Q: What is the target, and where does the binder sit?

A: It is a bacterial ferredoxin, a small iron-sulfur electron carrier. The modelled site spans helices, strands and loops, and is largely hydrophobic with some polar and acidic residues. All structures and binding effects here are predictions from computer-generated interfaces, not measurements.

Q: The target sequence is: MPHSIVTGICEGVADCVSACPVACIHPGPGKNVKGTDWYWIDFATCIDCGICLQVCPVEGAILPEERPDLQKTP

The starting binder, a 122-residue nanobody, is: QVQLVESGGGMVQPGGSLRLSCAASGFTFSDYYMSWVRRAPGKGPEWVSLIDSKGKNLYYADSVKGRFTISRDNAKNTLYLQMNSLKPEDTALYYCARGAAWLGDDYEEHHWGQGTQVTVSS

This is the structural model for those sequences.
């Protein structure tokens, strides 16, 4: 199952973008509810390697399951 | 122009060892996370290993832990993968990948090399 970014919890750290081996993680427009940059995962391209979750310092920002309900444009 | 050139692949027997290299040019190598990804015949990409920009944190897929070692030499702009105890299931085209990055306000896109073939057979 692809991973998801909880866009309301993301803090714009971007380690997940840097670490993604298949470039499935993209910047979103504007700011999220925290006033930070935010990212989103292309579920079709994600290979479910889990490295984004391992590198993200923000607890709860990345989930090991497909959650389009939590990866909404803020 | 970003270039990533993998080398060091070849044919080896099960239990053998190979060391892959990836020569990087056209960018500031020490600013980027680097990874190895492999593609077995007829299969999609499988992540193998990741190293952060300074070489401090190293990550491995469960299938290669204890057998493979990722490293980098930022003075030589080179990424390495030491592969020991090779198995037939390690047979694949191995790619060096530069992660995307934000460098200030500039977004720098992800790049792949051309790959180097590793074949493990008796």
């Amino acid at each position: 199952m692809p991973h998801s970014i909880v866009t309301g919890i993301c803090e714009g750290v971007a380690d997940c973008v840097s670490a993604c081996p298949v470039a499935c993680i993209h910047p979103g427009p504007g700011k999220n509810v925290k006033g930070t940059d935010w990212y989103w995962i292309d579920f079709a391209t994600c290979i479910d390697c889990g490295i984004c979750l391992q590198v993200c310092p923000v607890e709860g920002a990345i989930l090991p399951e497909e959650r389009p309900d939590l990866q909404k444009t803020p | 122009q970003v270039q990533l050139v993998e080398s060091g692949g070849g044919m080896v027997q099960p239990g053998g060892s190979l060391r892959l290299s990836c020569a990087a040019s056209g960018f500031t190598f020490s600013d980027y996370y680097m990874s190895w990804v492999r593609r077995a015949p007829g299969k999609g990409p499988e992540w193998v290993s990741l190293i952060d920009s300074k070489g401090k944190n190293l990550y491995y897929a469960d299938s290669v832990k204890g057998r493979f070692t990722i490293s980098r030499d930022n003075a030589k702009n080179t990424l390495y993968l030491q592969m020991n105890s090779l198995k037939p299931e390690d047979t694949a085209l191995y790619y060096c990948a530069r992660g995307a990055a934000w460098l200030g306000d500039d977004y720098e896109e992800h790049h792949w090399g051309q790959g180097t073939q590793v074949t493990v057979s008796s």

Numbering each chain sequentially, what touches what?

A: The binder's CDR1 residue Y33 rests on target S18 and A19, and framework W47 on target P21, C49 and I51. In CDR2, L50 meets target A19 and I51, while Y59 covers target I51, Q54 and V55. In CDR3, W102 lies against target P27, and H110 against target A23.

Q: The first mutant combines Y33F and H110N, changing the binder residues on target S18, A19 and A23. How does it fare?

A: The pair is expected to help, and this mutant becomes the incumbent, the design that further edits build on. F33 keeps the same partners, while N110 retains target A23 and adds a hydrogen bond to the backbone of target P21. That bond may contribute, but this mutant cannot separate the edits.

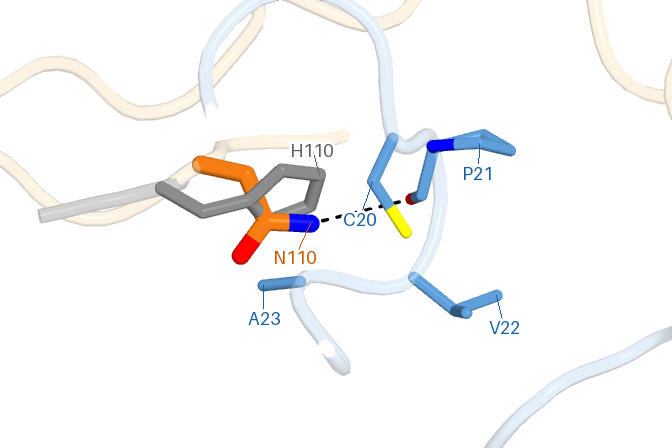
H110N beside target P21, V22 and A23, with the old side chain gray, the new one orange and target residues blue. Each close-up shows one of several predicted models, with close polar atoms joined by dashes; the discussion ignores those that don't recur across predictions.

Q: What about Y59R with N110Y? Y59 covers target I51, Q54 and V55, and N110 engages target P21 and A23.

A: Together they are expected to hurt badly. No reliable binding pose emerges, so new contacts are unknown. Losing the ring at 59, the small amide at 110, or both could be responsible.

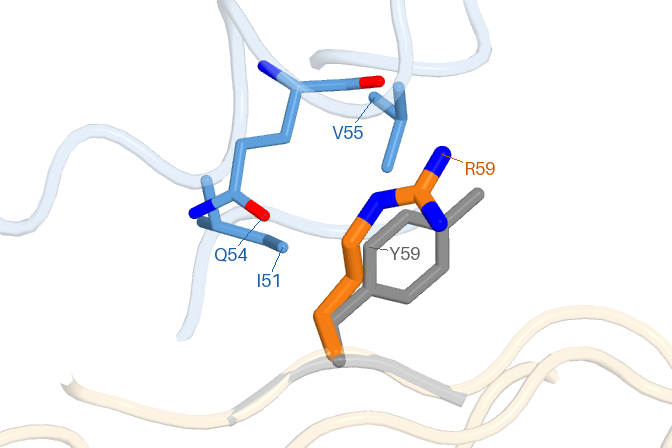
Y59R laid onto the earlier pose, near target I51, Q54 and V55.

Q: D106, in CDR3, has no consistent target contact. What does D106E do?

A: It is expected to make little difference and is not kept. Binder W102 picks up target V17, but E106 finds no steady partner, and the charge is unchanged.

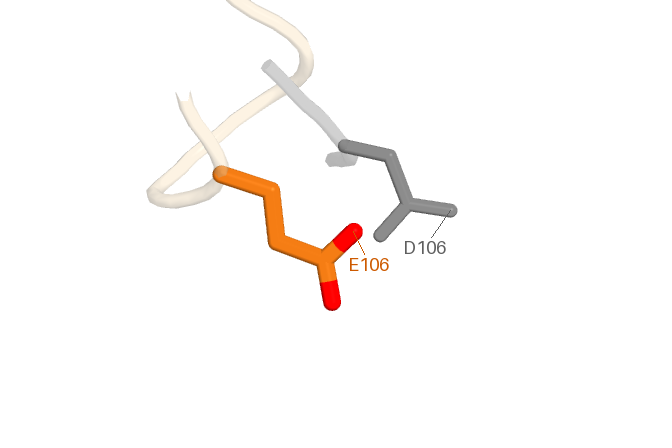
D106E, with no target residue close enough to draw.

Q: And F33H with A100S? F33 sits on target S18 and A19, and CDR3's A100 grazes target V17 and S18.

A: This mutant is expected to hurt binding greatly, and it cannot be placed with confidence. Both edits add polarity, perhaps where shedding water is costly, but their shares are unknown.

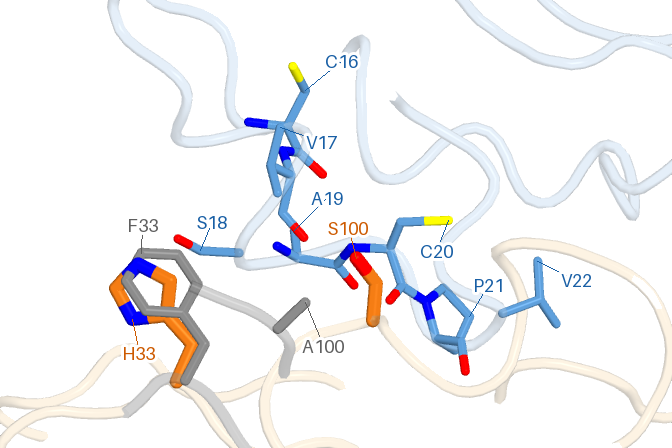
F33H and A100S laid onto the earlier pose, along target C16 through V22.

Q: Binder W102 leans on target P27. How does W102Y compare?

A: It is expected to help, and it joins the incumbent. Y102 reaches target V17 and Y39 as well as P27, suggesting that the smaller ring settles more easily in this version of the loop.

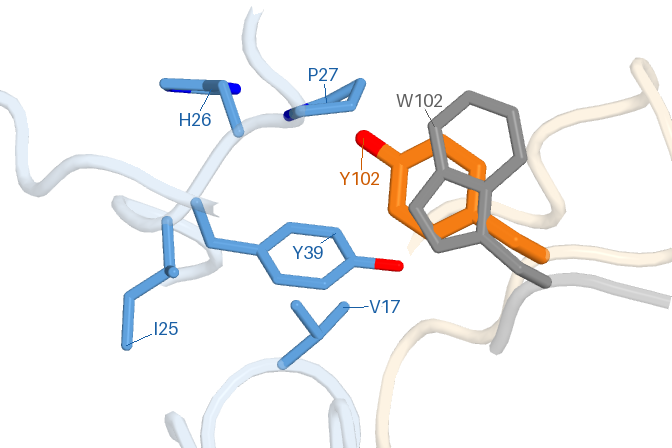
W102Y among target V17, P27 and Y39.

Q: What happens with Y59V, at the binder ring covering target I51, Q54 and V55?

A: That edit is expected to hurt severely, and no dependable pose remains. Valine is hydrophobic but short, and probably cannot span the patch as tyrosine does.

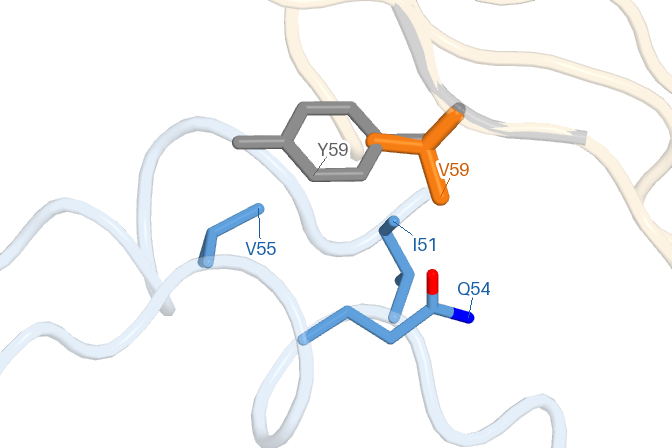
Y59V laid onto the earlier pose, beside target I51, Q54 and V55.

Q: G99 in CDR3 only brushes target S18. What about G99M?

A: Methionine here is expected to hurt a great deal. The binder's placement becomes uncertain. There may be no room for a side chain, or the loop may need glycine's backbone freedom.

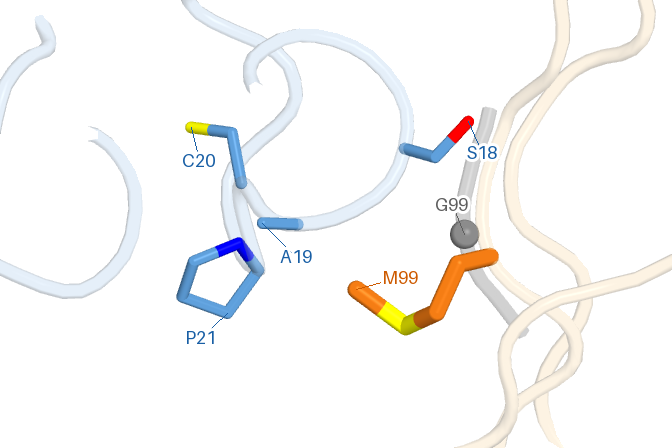
G99M near target S18, A19, C20 and P21.

Q: Binder Y102 contacts target V17, P27 and Y39. What if Y102F removes its hydroxyl?

A: Binding is expected to stay about level, so the incumbent keeps tyrosine. F102 holds those partners and adds target A14, which suggests the ring matters more than the hydroxyl.

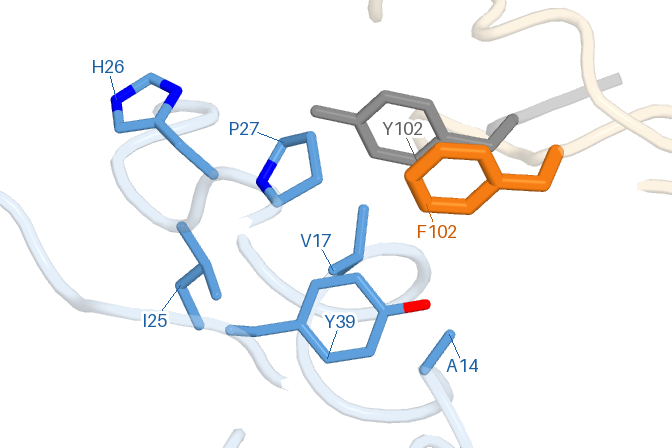
Y102F with target A14, V17, P27 and Y39.

Q: L103 in CDR3 lacks a steady partner on the target. How does L103D do?

A: It is expected to help greatly and is carried forward. D103 has no steady partner either, but binder Y107 gains target P27 while Y102 loses target V17. The contacts do not explain so large a gain; aspartate may favor a different loop shape.

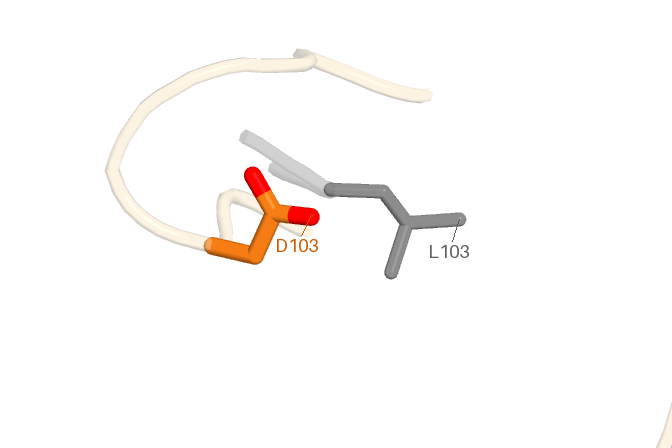
L103D, with the old binder laid onto the new pose and no target residue close enough to draw.

Q: Suppose G99K comes with Y102F. G99 skims target S18, and Y102 now touches target P27 and Y39.

A: The combination is expected to hurt sharply, leaving no trustworthy pose. Since Y102F is neutral in the earlier background, suspicion falls on replacing glycine with another long side chain.

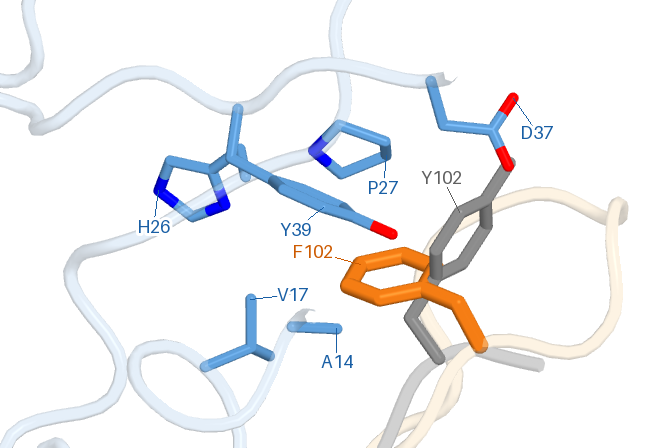
Y102F near target V17, P27, D37 and Y39.

Q: How about F33Y with G99M, where F33 meets target S18 and A19, and G99 just reaches S18?

A: These are expected to hurt heavily, and the pose is unresolved. G99M does similar damage alone, so it could account for the loss.

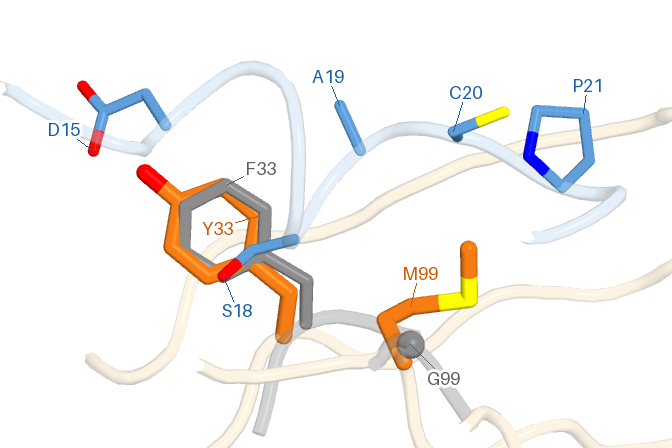
F33Y and G99M beside target D15, S18, A19 and P21.

Q: S35 in CDR1 has no regular contact, and A100 lightly touches target V17, S18 and A23. What of S35I with A100G?

A: They are expected to hurt substantially, with no convincing pose to inspect. Isoleucine might crowd the binder's own residues, or glycine might loosen CDR3; neither is isolated.

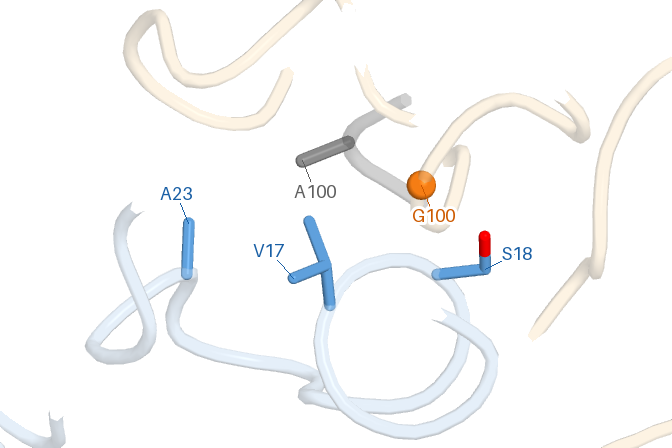
A100G laid onto the earlier pose, by target V17, S18 and A23.

Q: What does F33Y do alone, at the ring resting on target S18 and A19?

A: It is expected to hurt, so F33 stays. Y33 keeps both contacts and even forms a hydrogen bond to target D15. That bond may not repay the cost of stripping water from the hydroxyl and the carboxylate.

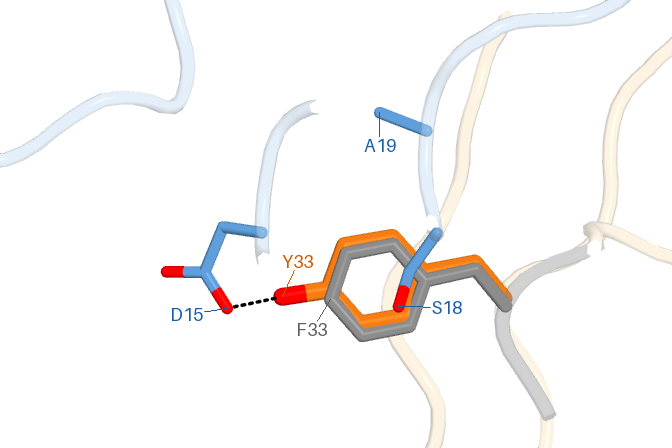
F33Y with target D15, S18 and A19.

Q: A101 in CDR3 makes glancing contact with target V17. And A101K?

A: Lysine is expected to hurt, leaving the incumbent unchanged. K101 has no stable contact, and binder Y107 loses target P27, possibly because the loop shifts.

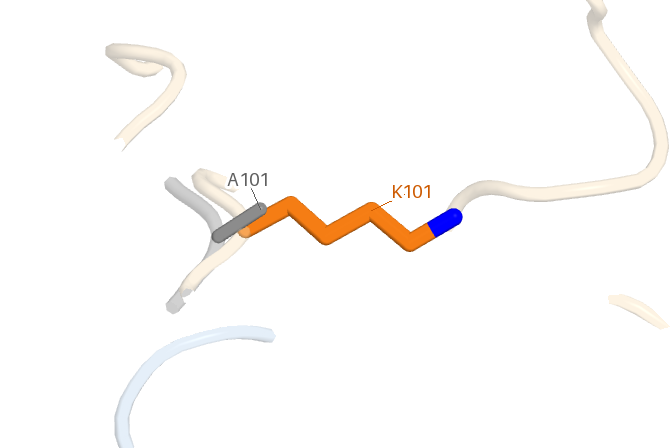
A101K, with no target residue near enough to show.

Q: Consider F33Y with S53K. F33 lies on target S18 and A19, while CDR2's S53 has no lasting contact.

A: This pair is expected to hurt considerably. Y33 keeps its neighbors and K53 finds none. Binder V37 gains target P21, Y102 trades target Y39 for V17, and Y107 loses target P27. F33Y alone costs less, so S53K probably adds to the damage.

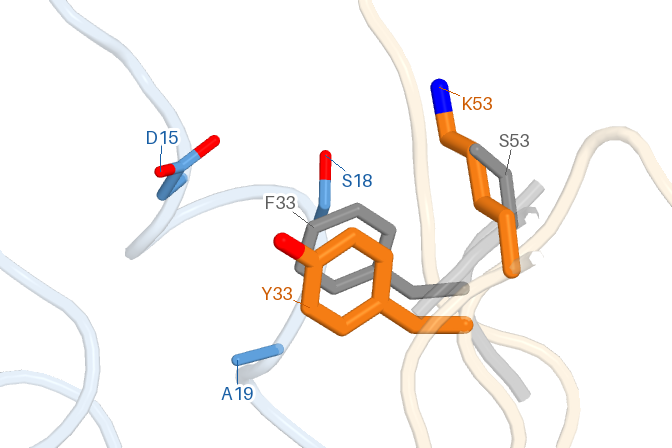
F33Y and S53K, with target D15, S18 and A19.

Q: What about A101K with Y102W? A101 grazes target V17, and Y102 sits against target P27 and Y39.

A: Together they are expected to help, and both enter the incumbent. K101 only brushes target V17, while W102 keeps P27 and Y39 and hydrogen-bonds to target D37, presumably through its indole NH. Since A101K alone is unfavorable, the gain appears to need tryptophan. Yet tyrosine beats tryptophan in the earlier loop, so the preference probably depends on neighboring K101, D103 or both.

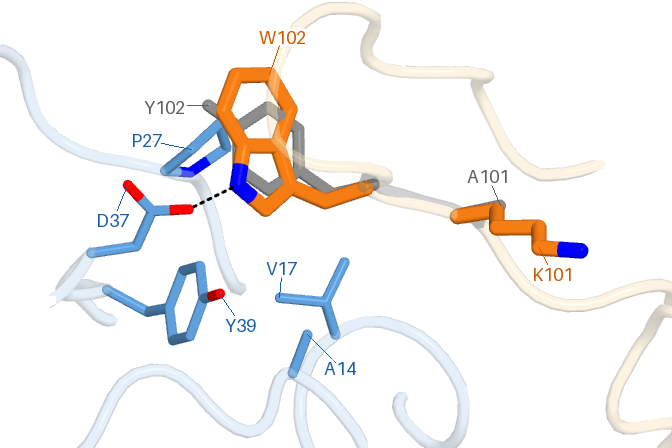
A101K and Y102W near target V17, P27, D37 and Y39.

Q: Which design comes out best overall?

A: That incumbent, which is predicted to bind far better than the start and has a confidently modelled interface. It carries Y33F, A101K, L103D and H110N, with position 102 back at tryptophan.

Its sequence is: QVQLVESGGGMVQPGGSLRLSCAASGFTFSDYFMSWVRRAPGKGPEWVSLIDSKGKNLYYADSVKGRFTISRDNAKNTLYLQMNSLKPEDTALYYCARGAKWDGDDYEENHWGQGTQVTVSS

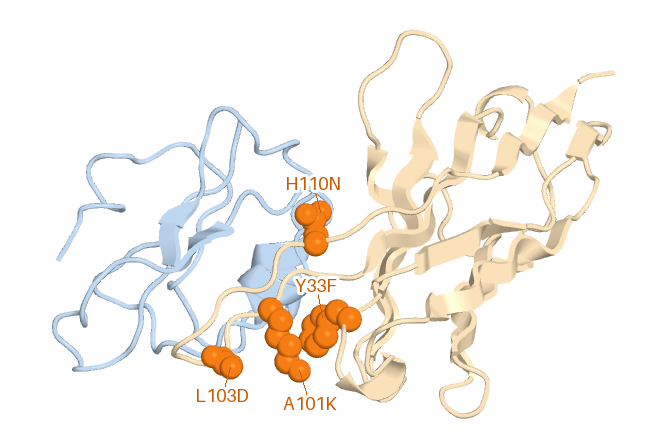
The whole final complex, with the target pale blue, the binder pale orange and side chains that differ from the start as orange spheres.

Q: So what does this target want from a binder?

A: The predictions favor hydrophobic and aromatic cover: binder F33, rather than tyrosine, on target S18 and A19, and binder W47, L50 and Y59 around target I51. They favor an aromatic ring at 102, joined by Y107, on target P27; in the best loop that ring is tryptophan, which also reaches target Y39 and D37. Binder N110 and framework W112 supply hydrogen bonds to the backbone of target P21. Aspartate is strongly preferred to leucine at 103, despite having no steady contact.

They disfavor long side chains in place of binder G99, losing the ring at 59, and K101 beside Y102. Keeping A100 also looks prudent, though that evidence comes only from paired edits.